The target is a helix-turn-helix protein from Gammaproteobacteria, possibly one domain of a longer chain: MTRNMNTPVARWRARMGLSQRAAAEALGMALSSYQDQERGINRQTGQPIRTPLTLLLACAAIERGIAPVE

The starting binder is an antibody Fv with heavy and light variable domains: VH: QVQLVQSGAEVKKPGSSVKVSCKASGGTYPIKYLGWVRQAPGQGLEWVGSVIPVLDHTNYARKFQGRVTITADKSSNIAYMELTSLRFEDTAVYYCARKLNRYESGLPESQSVTLDVWGQGTTVTVSS VL: QSALTQPPSASGSPGQSVTISCTGTYNDIGAYDGVSWYQQHAGKVPKLMIFEVSKRLSGVPDRFSGSKSGNTASLTVSGLQAEDEADYYCSSLDVDTGYLVFGGGTKLTVL

Computed backbone of the complex, before any changes:
């Protein structure tokens, strides 16, 4: 499988050492939704996806070992 | 400075199990990725599996799937690798190693799993 | 699970340059800059030398350099010295499986 590694989320996943499925699970996302974010294009519309700030912050928190709020 | 200290050498019979420990001490916590890598005599390095403690996530090389269990106790900074149904070819030195952490050095853009701190290794010998 | 392909041996005389290749796939080498190189002297634990294809860890001499083209990474040791005699391993993450992959290793001999 060829992966697009040019998005911030994909680079985060590589730094974490995760498969796409494991990354989706870590973020609490459906696999297909995660894959759209990593690809950077909505598969149904063909439009670019702007990575949500909340997603970028979640990736950063996980990478730094910060637990979710309770 | 982070150090990884592993449990002592083990001699095991075929069909038995071994559990190797790896304790992280010193330096800055947390460990983000701890890998287990083995090296049979005269052979190269082989990844066995890993744990990502914040996620309680493990990943195992296909050849070890079903025989290996990797765990981490975040409160004690001790990780374990247990390998069951031991075979003669499991004779190797087993290393734990952690992923490079460059946040303290101002390098946030590590692009992959890179192992910068290695334990001293645990020799496991499987013989009858 | 595939290993990265390295020549089993390489050699050079003191002062010469030697290049060790590491060939993999798009998912482990070509897709991104994730290659690391480890040095292992006989009886010692592996030591990280190069990460992210070309970045030297602090304290690694600048005669060690790394590069890649396509699915092949290269470690070049210039100004070869006796202490460079060791085994060298490349490594990268396979971004499809999340597996960490090592090359088979190259024994570098200084003649």
């Amino acid at each position: 499988m060829t992966r697009n590694m040019n998005t911030p989320v994909a680079r985060w996943r590589a730094r974490m050492g995760l498969s796409q499925r494991a990354a989706a699970e870590a973020l609490g996302m459906a696999l297909s939704s995660y894959q759209d974010q990593e690809r950077g294009i909505n598969r149904q519309t063909g439009q670019p996806i702007r990575t949500p700030l909340t997603l970028l912050l979640a990736c950063a928190a996980i990478e730094r070992g910060i637990a979710p709020v309770e | 400075q982070v150090q990884l200290v592993q449990s002592g050498a083990e001699v095991k019979k075929p069909g038995s199990s071994v559990k190797v420990s790896c304790k992280a001490s010193g330096g800055t916590y947390p460990i983000k990725y701890l890998g287990w890598v083995r090296q049979a005599p005269g052979q190269g390095l082989e990844w066995v599996g890993s744990v990502i403690p914040v996620l309680d996530h493990t990943n195992y090389a296909r050849k070890f799937q079903g025989r290996v269990t990797i765990t981490a106790d975040k409160s004690s900074n001790i990780a374990y690798m247990e390998l069951t149904s031991l075979r003669f070819e499991d004779t190797a030195v087993y290393y734990c190693a952690r992923k490079l952490n460059r946040y303290e050095s101002g390098l946030p853009e590590s692009q992959s799993v890179t192992l910068d701190v290695w334990g001293q290794g645990t020799t496991v010998t499987v013989s009858s | 699970q595939s290993a990265l392909t390295q020549p089993p041996s390489a050699s050079g005389s003191p002062g010469q340059s030697v290049t060790i290749s590491c060939t993999g796939t798009y998912n482990d080498i070509g897709a991104y800059d994730g290659v690391s190189w480890y040095q292992q002297h006989a009886g010692k634990v592996p030591k990280l030398m190069i990460f992210e294809v070309s970045k030297r860890l602090s304290g690694v001499p600048d005669r060690f350099s790394g590069s890649k083209s396509g699915n092949t990474a290269s470690l070049t040791v210039s100004g070869l010295q006796a202490e460079d005699e060791a085994d060298y391993y490349c490594s990268s993450l396979d971004v499809d499986t999340g597996y960490l992959v090592f090359g088979g290793g190259t024994k570098l001999t200084v003649l």

Each chain is numbered sequentially, with no antibody numbering scheme. Binder residues are labelled heavy or light, and all others belong to the target. At the outset, the light chain meets the target's N-terminal loop, including Arg3 and Met5, and continues along Arg13, Ala14 and Gly17. The heavy chain covers Arg15, Met16, Leu18 and Ala26, together with the helix end from Ile62 to Gly65. All structures and binding outcomes here are computational predictions, and none has been measured. Each mutant is compared with the parent sequence, the best design up to that point.

The first mutant, heavy E109D, shortens a CDR-H3 glutamate that only grazes Arg15. Computed binding is essentially unchanged, and the parent sequence stays. The aspartate lies near the similarly charged Glu63, while light Tyr26 gains a hydrogen bond to the Arg3 backbone. These changes may be minor, or may offset each other.

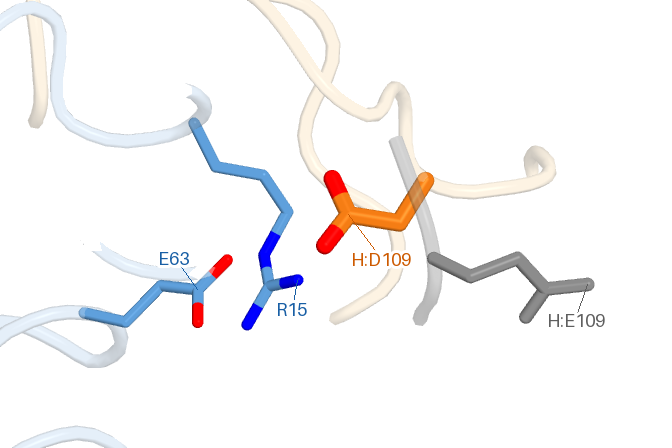
Heavy E109D is shown with Arg15 and Glu63, with the old side chain in gray, the new one in orange and target residues in blue. Throughout, dashed lines are the polar contacts of just the one model drawn; the text counts only contacts that most of the models share.

Heavy K99D + Y103Q is next combined with light D96W. In the parent sequence, heavy Lys99 rests against Arg15, heavy Tyr103 lies on Glu63 and Arg64, and light Asp96 forms a salt bridge with Arg3. The combination is expected to hurt binding and is discarded. Heavy Asp99 and Gln103 hardly reach the target, and light Trp96 touches Arg3 but cannot pair with its charge. A new salt bridge from heavy Lys32 to Glu63 apparently fails to compensate, although the loss cannot be assigned to any one mutation.

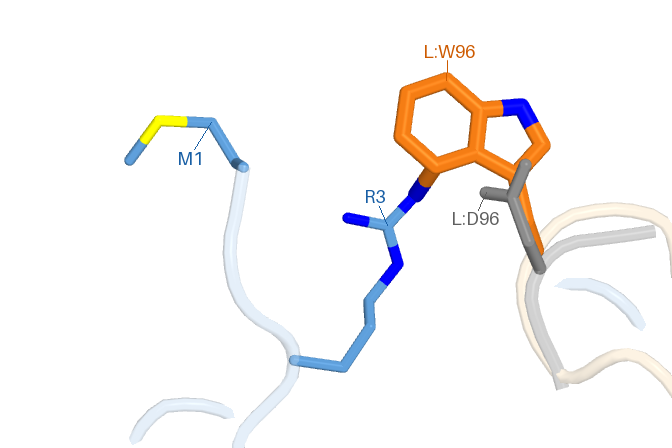
Light D96W is shown with Met1 and Arg3.

Light Y26L + Y32D + L93W replaces the tyrosine that meets Thr2, the tyrosine that covers Met5 and Ala14, and the leucine over Ala14 and Gly17. Computed binding goes down, so the parent sequence is kept. Light Trp93 spreads across Met5, Arg13, Ala14 and Gly17, but light Leu26 and Asp32 lose their hold on the target. A carboxylate is a poor match for the nonpolar Met5 and Ala14, which may account for part of the decline.

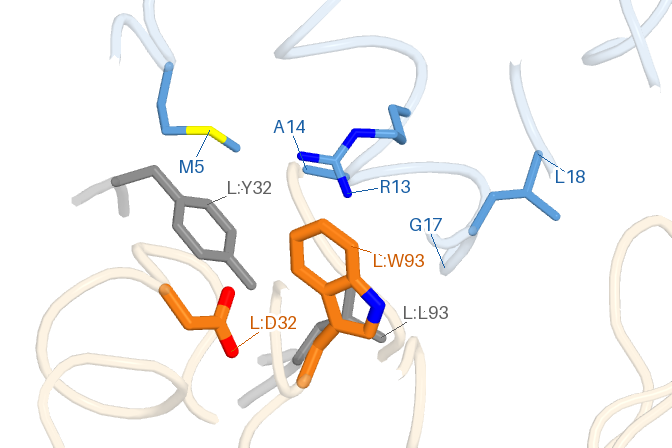
Light L93W and Y32D are shown with Met5, Arg13, Ala14, Gly17 and Leu18.

Light D96E lengthens the acidic partner of Arg3 by one methylene group. This is expected neither to help nor to hurt, and the aspartate is retained. The glutamate preserves the salt bridge, and light Tyr26 picks up a hydrogen bond to the Arg3 backbone. Both partners are probably flexible enough to absorb the difference in reach.

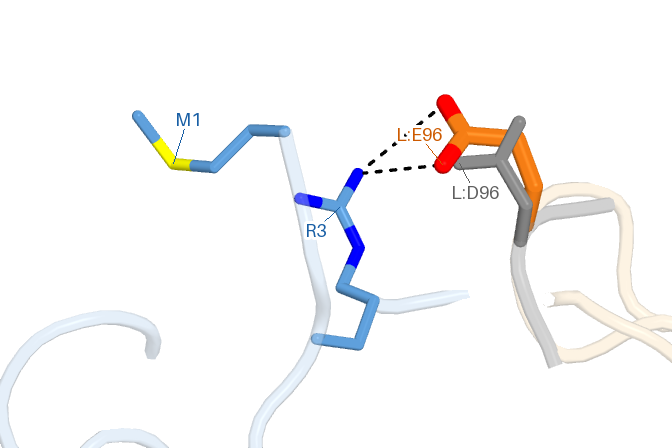
Light D96E is shown with Met1 and Arg3.

Heavy S112K alters a CDR-H3 serine at the fringe of Ala14 and Arg15. Computed binding falls, and the mutation is dropped. The lysine makes no closer contact than the serine did, and heavy Lys99 comes away from Arg15. Extra positive charge beside an arginine and another lysine may unsettle this part of the interface.

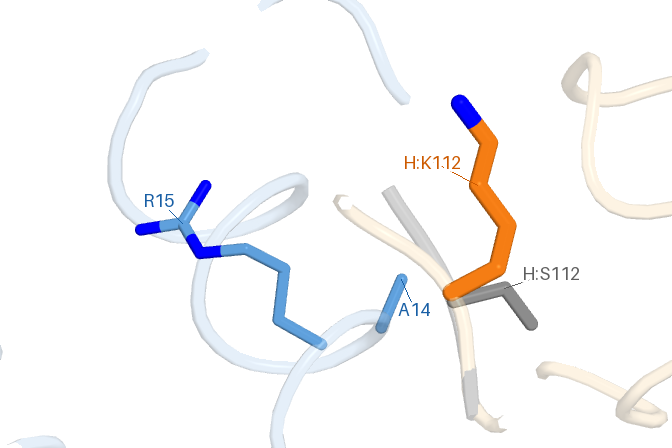
Heavy S112K is shown with Ala14 and Arg15.

Heavy K32P removes a CDR-H1 lysine that hydrogen bonds to the Glu63 backbone and leans on Arg64. The mutation is expected to help, and this mutant becomes the parent sequence. The proline only brushes Met16 and Glu63, while heavy Val54 gains contact with Ile62 and light Val95 loses contact with Arg3. The proline's own contacts do not explain the gain. Removing a positive charge beside Arg64, or letting the neighbouring loops settle differently, could contribute.

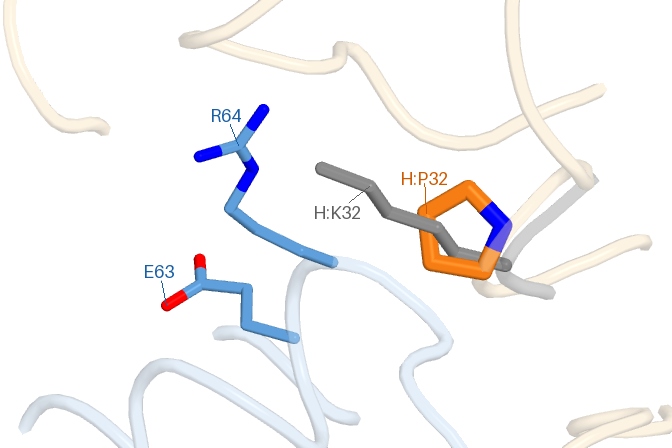
Heavy K32P is shown with Glu63 and Arg64.

Light V95I adds a carbon to a CDR-L3 valine that touches Met5 and hydrogen bonds through its backbone to Arg13. Computed binding goes up, and the isoleucine is carried forward. It keeps both interactions and also reaches Arg3. The slightly longer branched side chain probably fills the space between Arg3 and Met5 more fully without displacing the backbone.

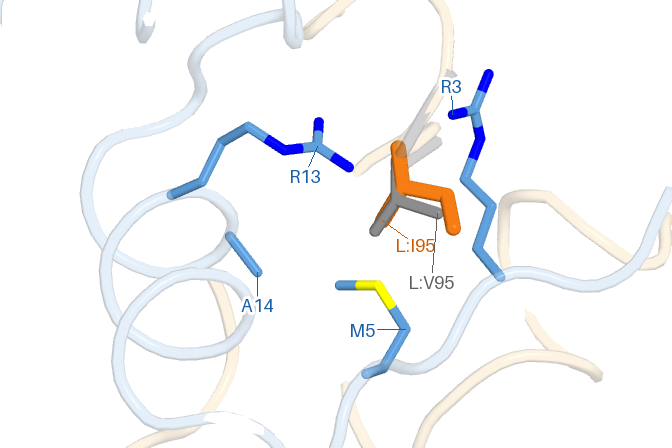
Light V95I is shown with Arg3, Met5, Arg13 and Ala14.

Light I95F puts an aromatic ring in place of that isoleucine, which lies against Arg3 and Met5. The ring is expected to hurt binding, so isoleucine stays. Phenylalanine retains the earlier contacts, including the backbone hydrogen bond, and adds Ala10, Ala14 and further contact with Arg13. Broader contact is therefore no guarantee of a better prediction, and the rigid ring may be too bulky to sit comfortably here.

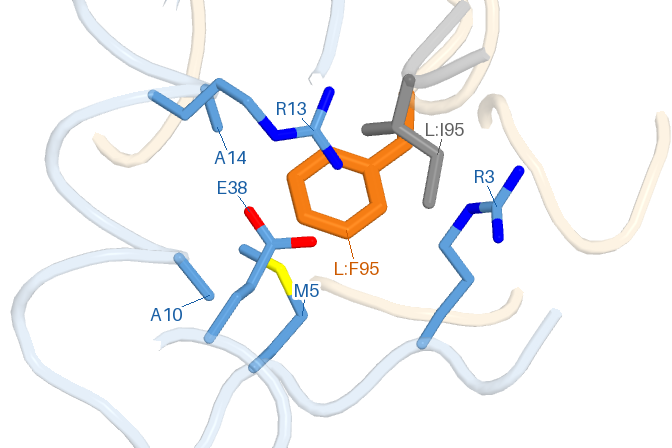
Light I95F is shown with Arg3, Met5, Ala10, Arg13, Ala14 and Glu38.

Light G98N gives a side chain to a CDR-L3 glycine lying just within reach of Gly17, Leu18 and Ser19. Computed binding declines, leaving the parent sequence in place. The asparagine presses against Gly17, but light Ile95 loses Met5, heavy Tyr33 loses Met16 and heavy Val54 loses Ile62. Losses in both chains suggest that the amide crowds this turn and shifts the Fv on the target.

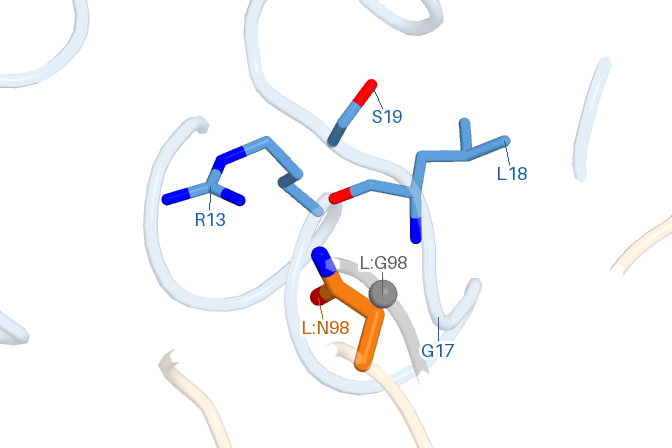
Light G98N is shown with Arg13, Gly17, Leu18 and Ser19.

Heavy Y103R exchanges the CDR-H3 ring lying on Glu63 and Arg64 for a positively charged side chain. This is expected to hurt, and it is not adopted. The arginine still touches Arg64, bringing two positive charges together, but no longer rests on Glu63. Heavy Tyr33 also parts from Met16. Repulsion probably adds to the cost of losing a broad, neutral ring.

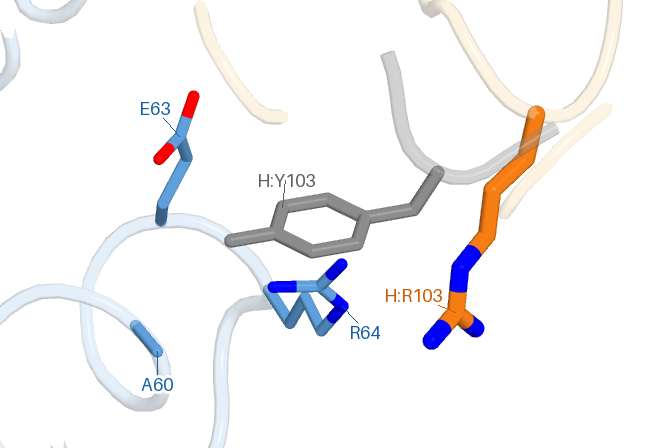
Heavy Y103R is shown with Ala60, Glu63 and Arg64.

Heavy V54G + Y103L + S110Y changes the same tyrosine, a valine that contacts Ile62 and Gly65 through Ala67, and a serine at the edge of Arg15. Computed binding goes down, and all three mutations are set aside. Heavy Gly54 no longer engages the target, heavy Leu103 keeps only Arg64, and heavy Tyr110 remains peripheral. Heavy Lys99 trades a salt bridge with Glu63 for a hydrogen bond to the Arg15 backbone. Reduced coverage of the helix end is a plausible cause, though the individual effects are unresolved.

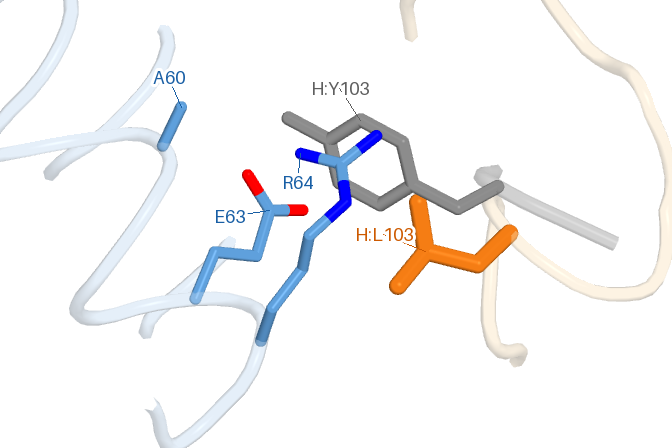
Heavy Y103L is shown with Ala60, Glu63 and Arg64.

Another mutant joins heavy P32G + L55W with light Y32M. Beforehand, heavy Pro32 touches Glu63, heavy Leu55 sits against Ala26 and Ile62, and light Tyr32 contacts Met5. Here computed binding drops sharply, and the parent sequence is kept. Light Met32 covers Met5 and Ala14, but heavy Gly32 makes no lasting contact, and heavy Trp55 meets Leu18 and Ala26 while giving up Ile62. Heavy Val54 loses Ile62 as well. A more flexible CDR-H1 and an oversized side chain in CDR-H2 could both be involved.

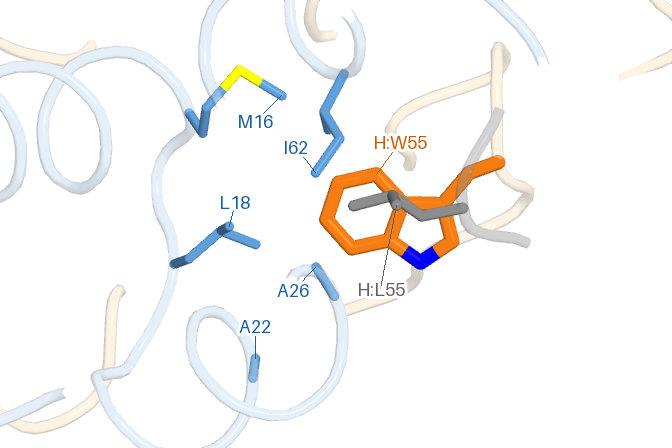
Heavy L55W is shown with Met16, Leu18, Ala22, Ala26 and Ile62.

Heavy P32L + L107G is paired with light G98A. These replace the proline beside Glu63, a CDR-H3 leucine with no persistent target contact, and the glycine near Gly17, Leu18 and Ser19. Together they are expected to help, and all three enter the parent sequence. Heavy Leu32 reaches Met16 as well as Glu63, light Ala98 settles against Leu18 and Ser19, and heavy Gly107 stays clear of the target. Heavy Leu55 gains Leu18 and heavy Lys99 switches from Glu63 to the Arg15 backbone, while heavy Tyr33 loses Met16 and heavy Val54 loses Ile62. Better nonpolar packing around Met16 and Leu18 is a reasonable explanation, but no single mutation can take the credit.

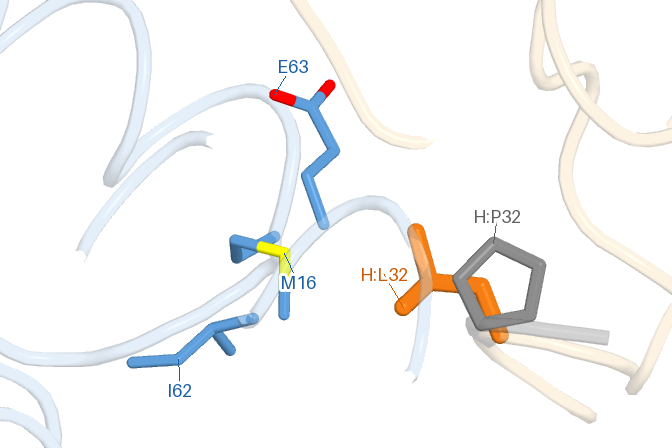
Heavy P32L is shown with Met16, Ile62 and Glu63.

Light L93Y places a phenol ring where leucine covers Ala14 and Gly17. Computed binding is lower, so leucine remains. The tyrosine keeps those contacts and adds hydrogen bonds to Arg13 and the Leu18 backbone, but light Ala98 loses Leu18. The new bonds may not repay the cost of burying polar groups and crowding a neighbour. The earlier mutant with tryptophan here is also consistent with limited room.

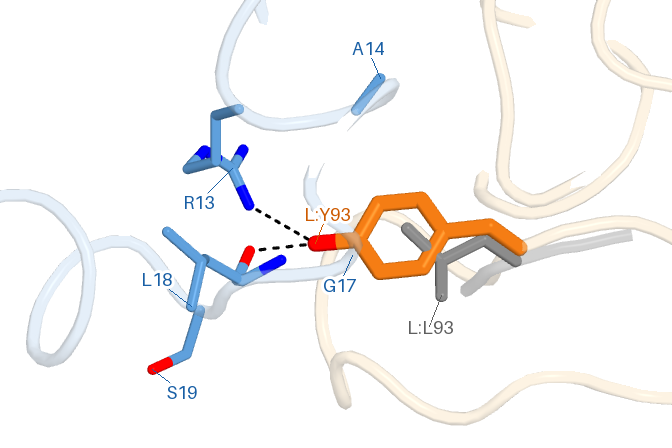
Light L93Y is shown with Arg13, Ala14, Gly17, Leu18 and Ser19.

Heavy Y29S + L32P is combined with light A98L. In the parent sequence, heavy Tyr29 hydrogen bonds to the Arg64 backbone, heavy Leu32 contacts Met16 and Glu63, and light Ala98 meets Leu18 and Ser19. The mutant is expected to hurt binding substantially and is rejected. Heavy Ser29 loses the hydrogen bond, and heavy Pro32 touches Arg64 instead. Light Leu98 keeps the alanine's partners, yet light Tyr32 and Leu93 both leave Ala14, and heavy Leu55 leaves Leu18. Since proline was favorable earlier, the lost hydrogen bond and added bulk at light position 98 are likelier causes, though neither is isolated.

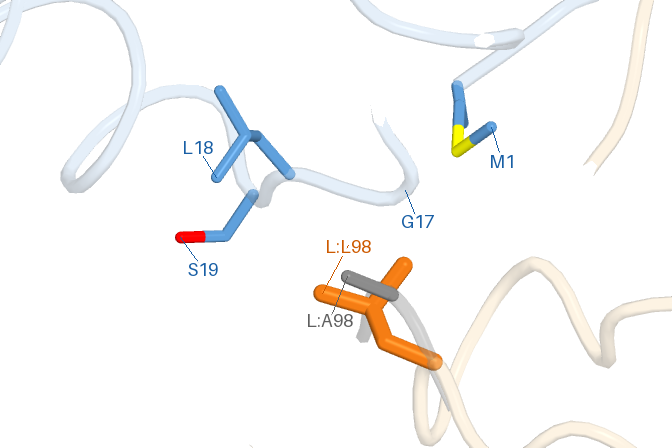
Light A98L is shown with Met1, Gly17, Leu18 and Ser19.

The best design overall carries heavy K32L + L107G and light V95I + G98A. Its computed binding is far better than that of the starting Fv, and its interface is predicted with confidence.

Its sequence is: VH: QVQLVQSGAEVKKPGSSVKVSCKASGGTYPILYLGWVRQAPGQGLEWVGSVIPVLDHTNYARKFQGRVTITADKSSNIAYMELTSLRFEDTAVYYCARKLNRYESGGPESQSVTLDVWGQGTTVTVSS VL: QSALTQPPSASGSPGQSVTISCTGTYNDIGAYDGVSWYQQHAGKVPKLMIFEVSKRLSGVPDRFSGSKSGNTASLTVSGLQAEDEADYYCSSLDIDTAYLVFGGGTKLTVL

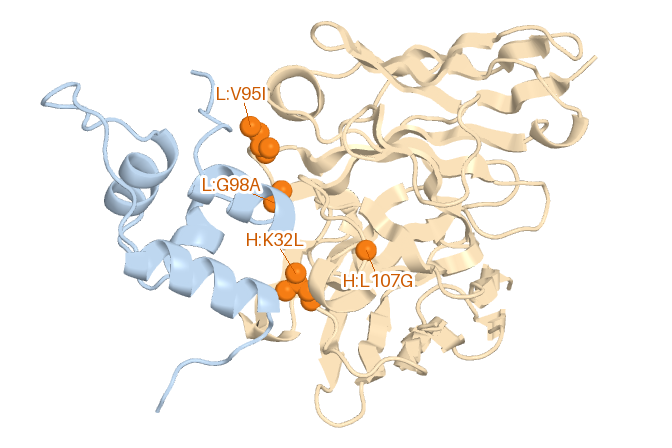
The whole final complex is shown with the target in pale blue, the binder in pale orange and the side chains that differ from the start as orange spheres.

For this target, the predictions favor modestly sized nonpolar side chains across the middle of the site. Heavy Leu32, Ile52 and Leu55, supported by heavy His57, cover the patch formed by Met16, Leu18, Ala26 and Ile62. Light Leu93 suits Ala14 and Gly17, light Ile95 suits Arg3 and Met5 while its backbone bonds to Arg13, and light position 98 appears to need something as small as alanine. At the edges, the favored designs pair Arg3 with an acid at light position 96 and keep light Tyr26 and Tyr32 along the N-terminal region. They also retain heavy Lys99 and Glu109 at Arg15, and heavy Tyr29, Tyr103 and Val54 around Arg64 and Gly65. The predictions argue against adding positive charge near Arg15 or Arg64, placing aromatic rings at light positions 93 and 95, or crowding the turn from Gly17 to Ser19, even when the larger side chain makes new contacts.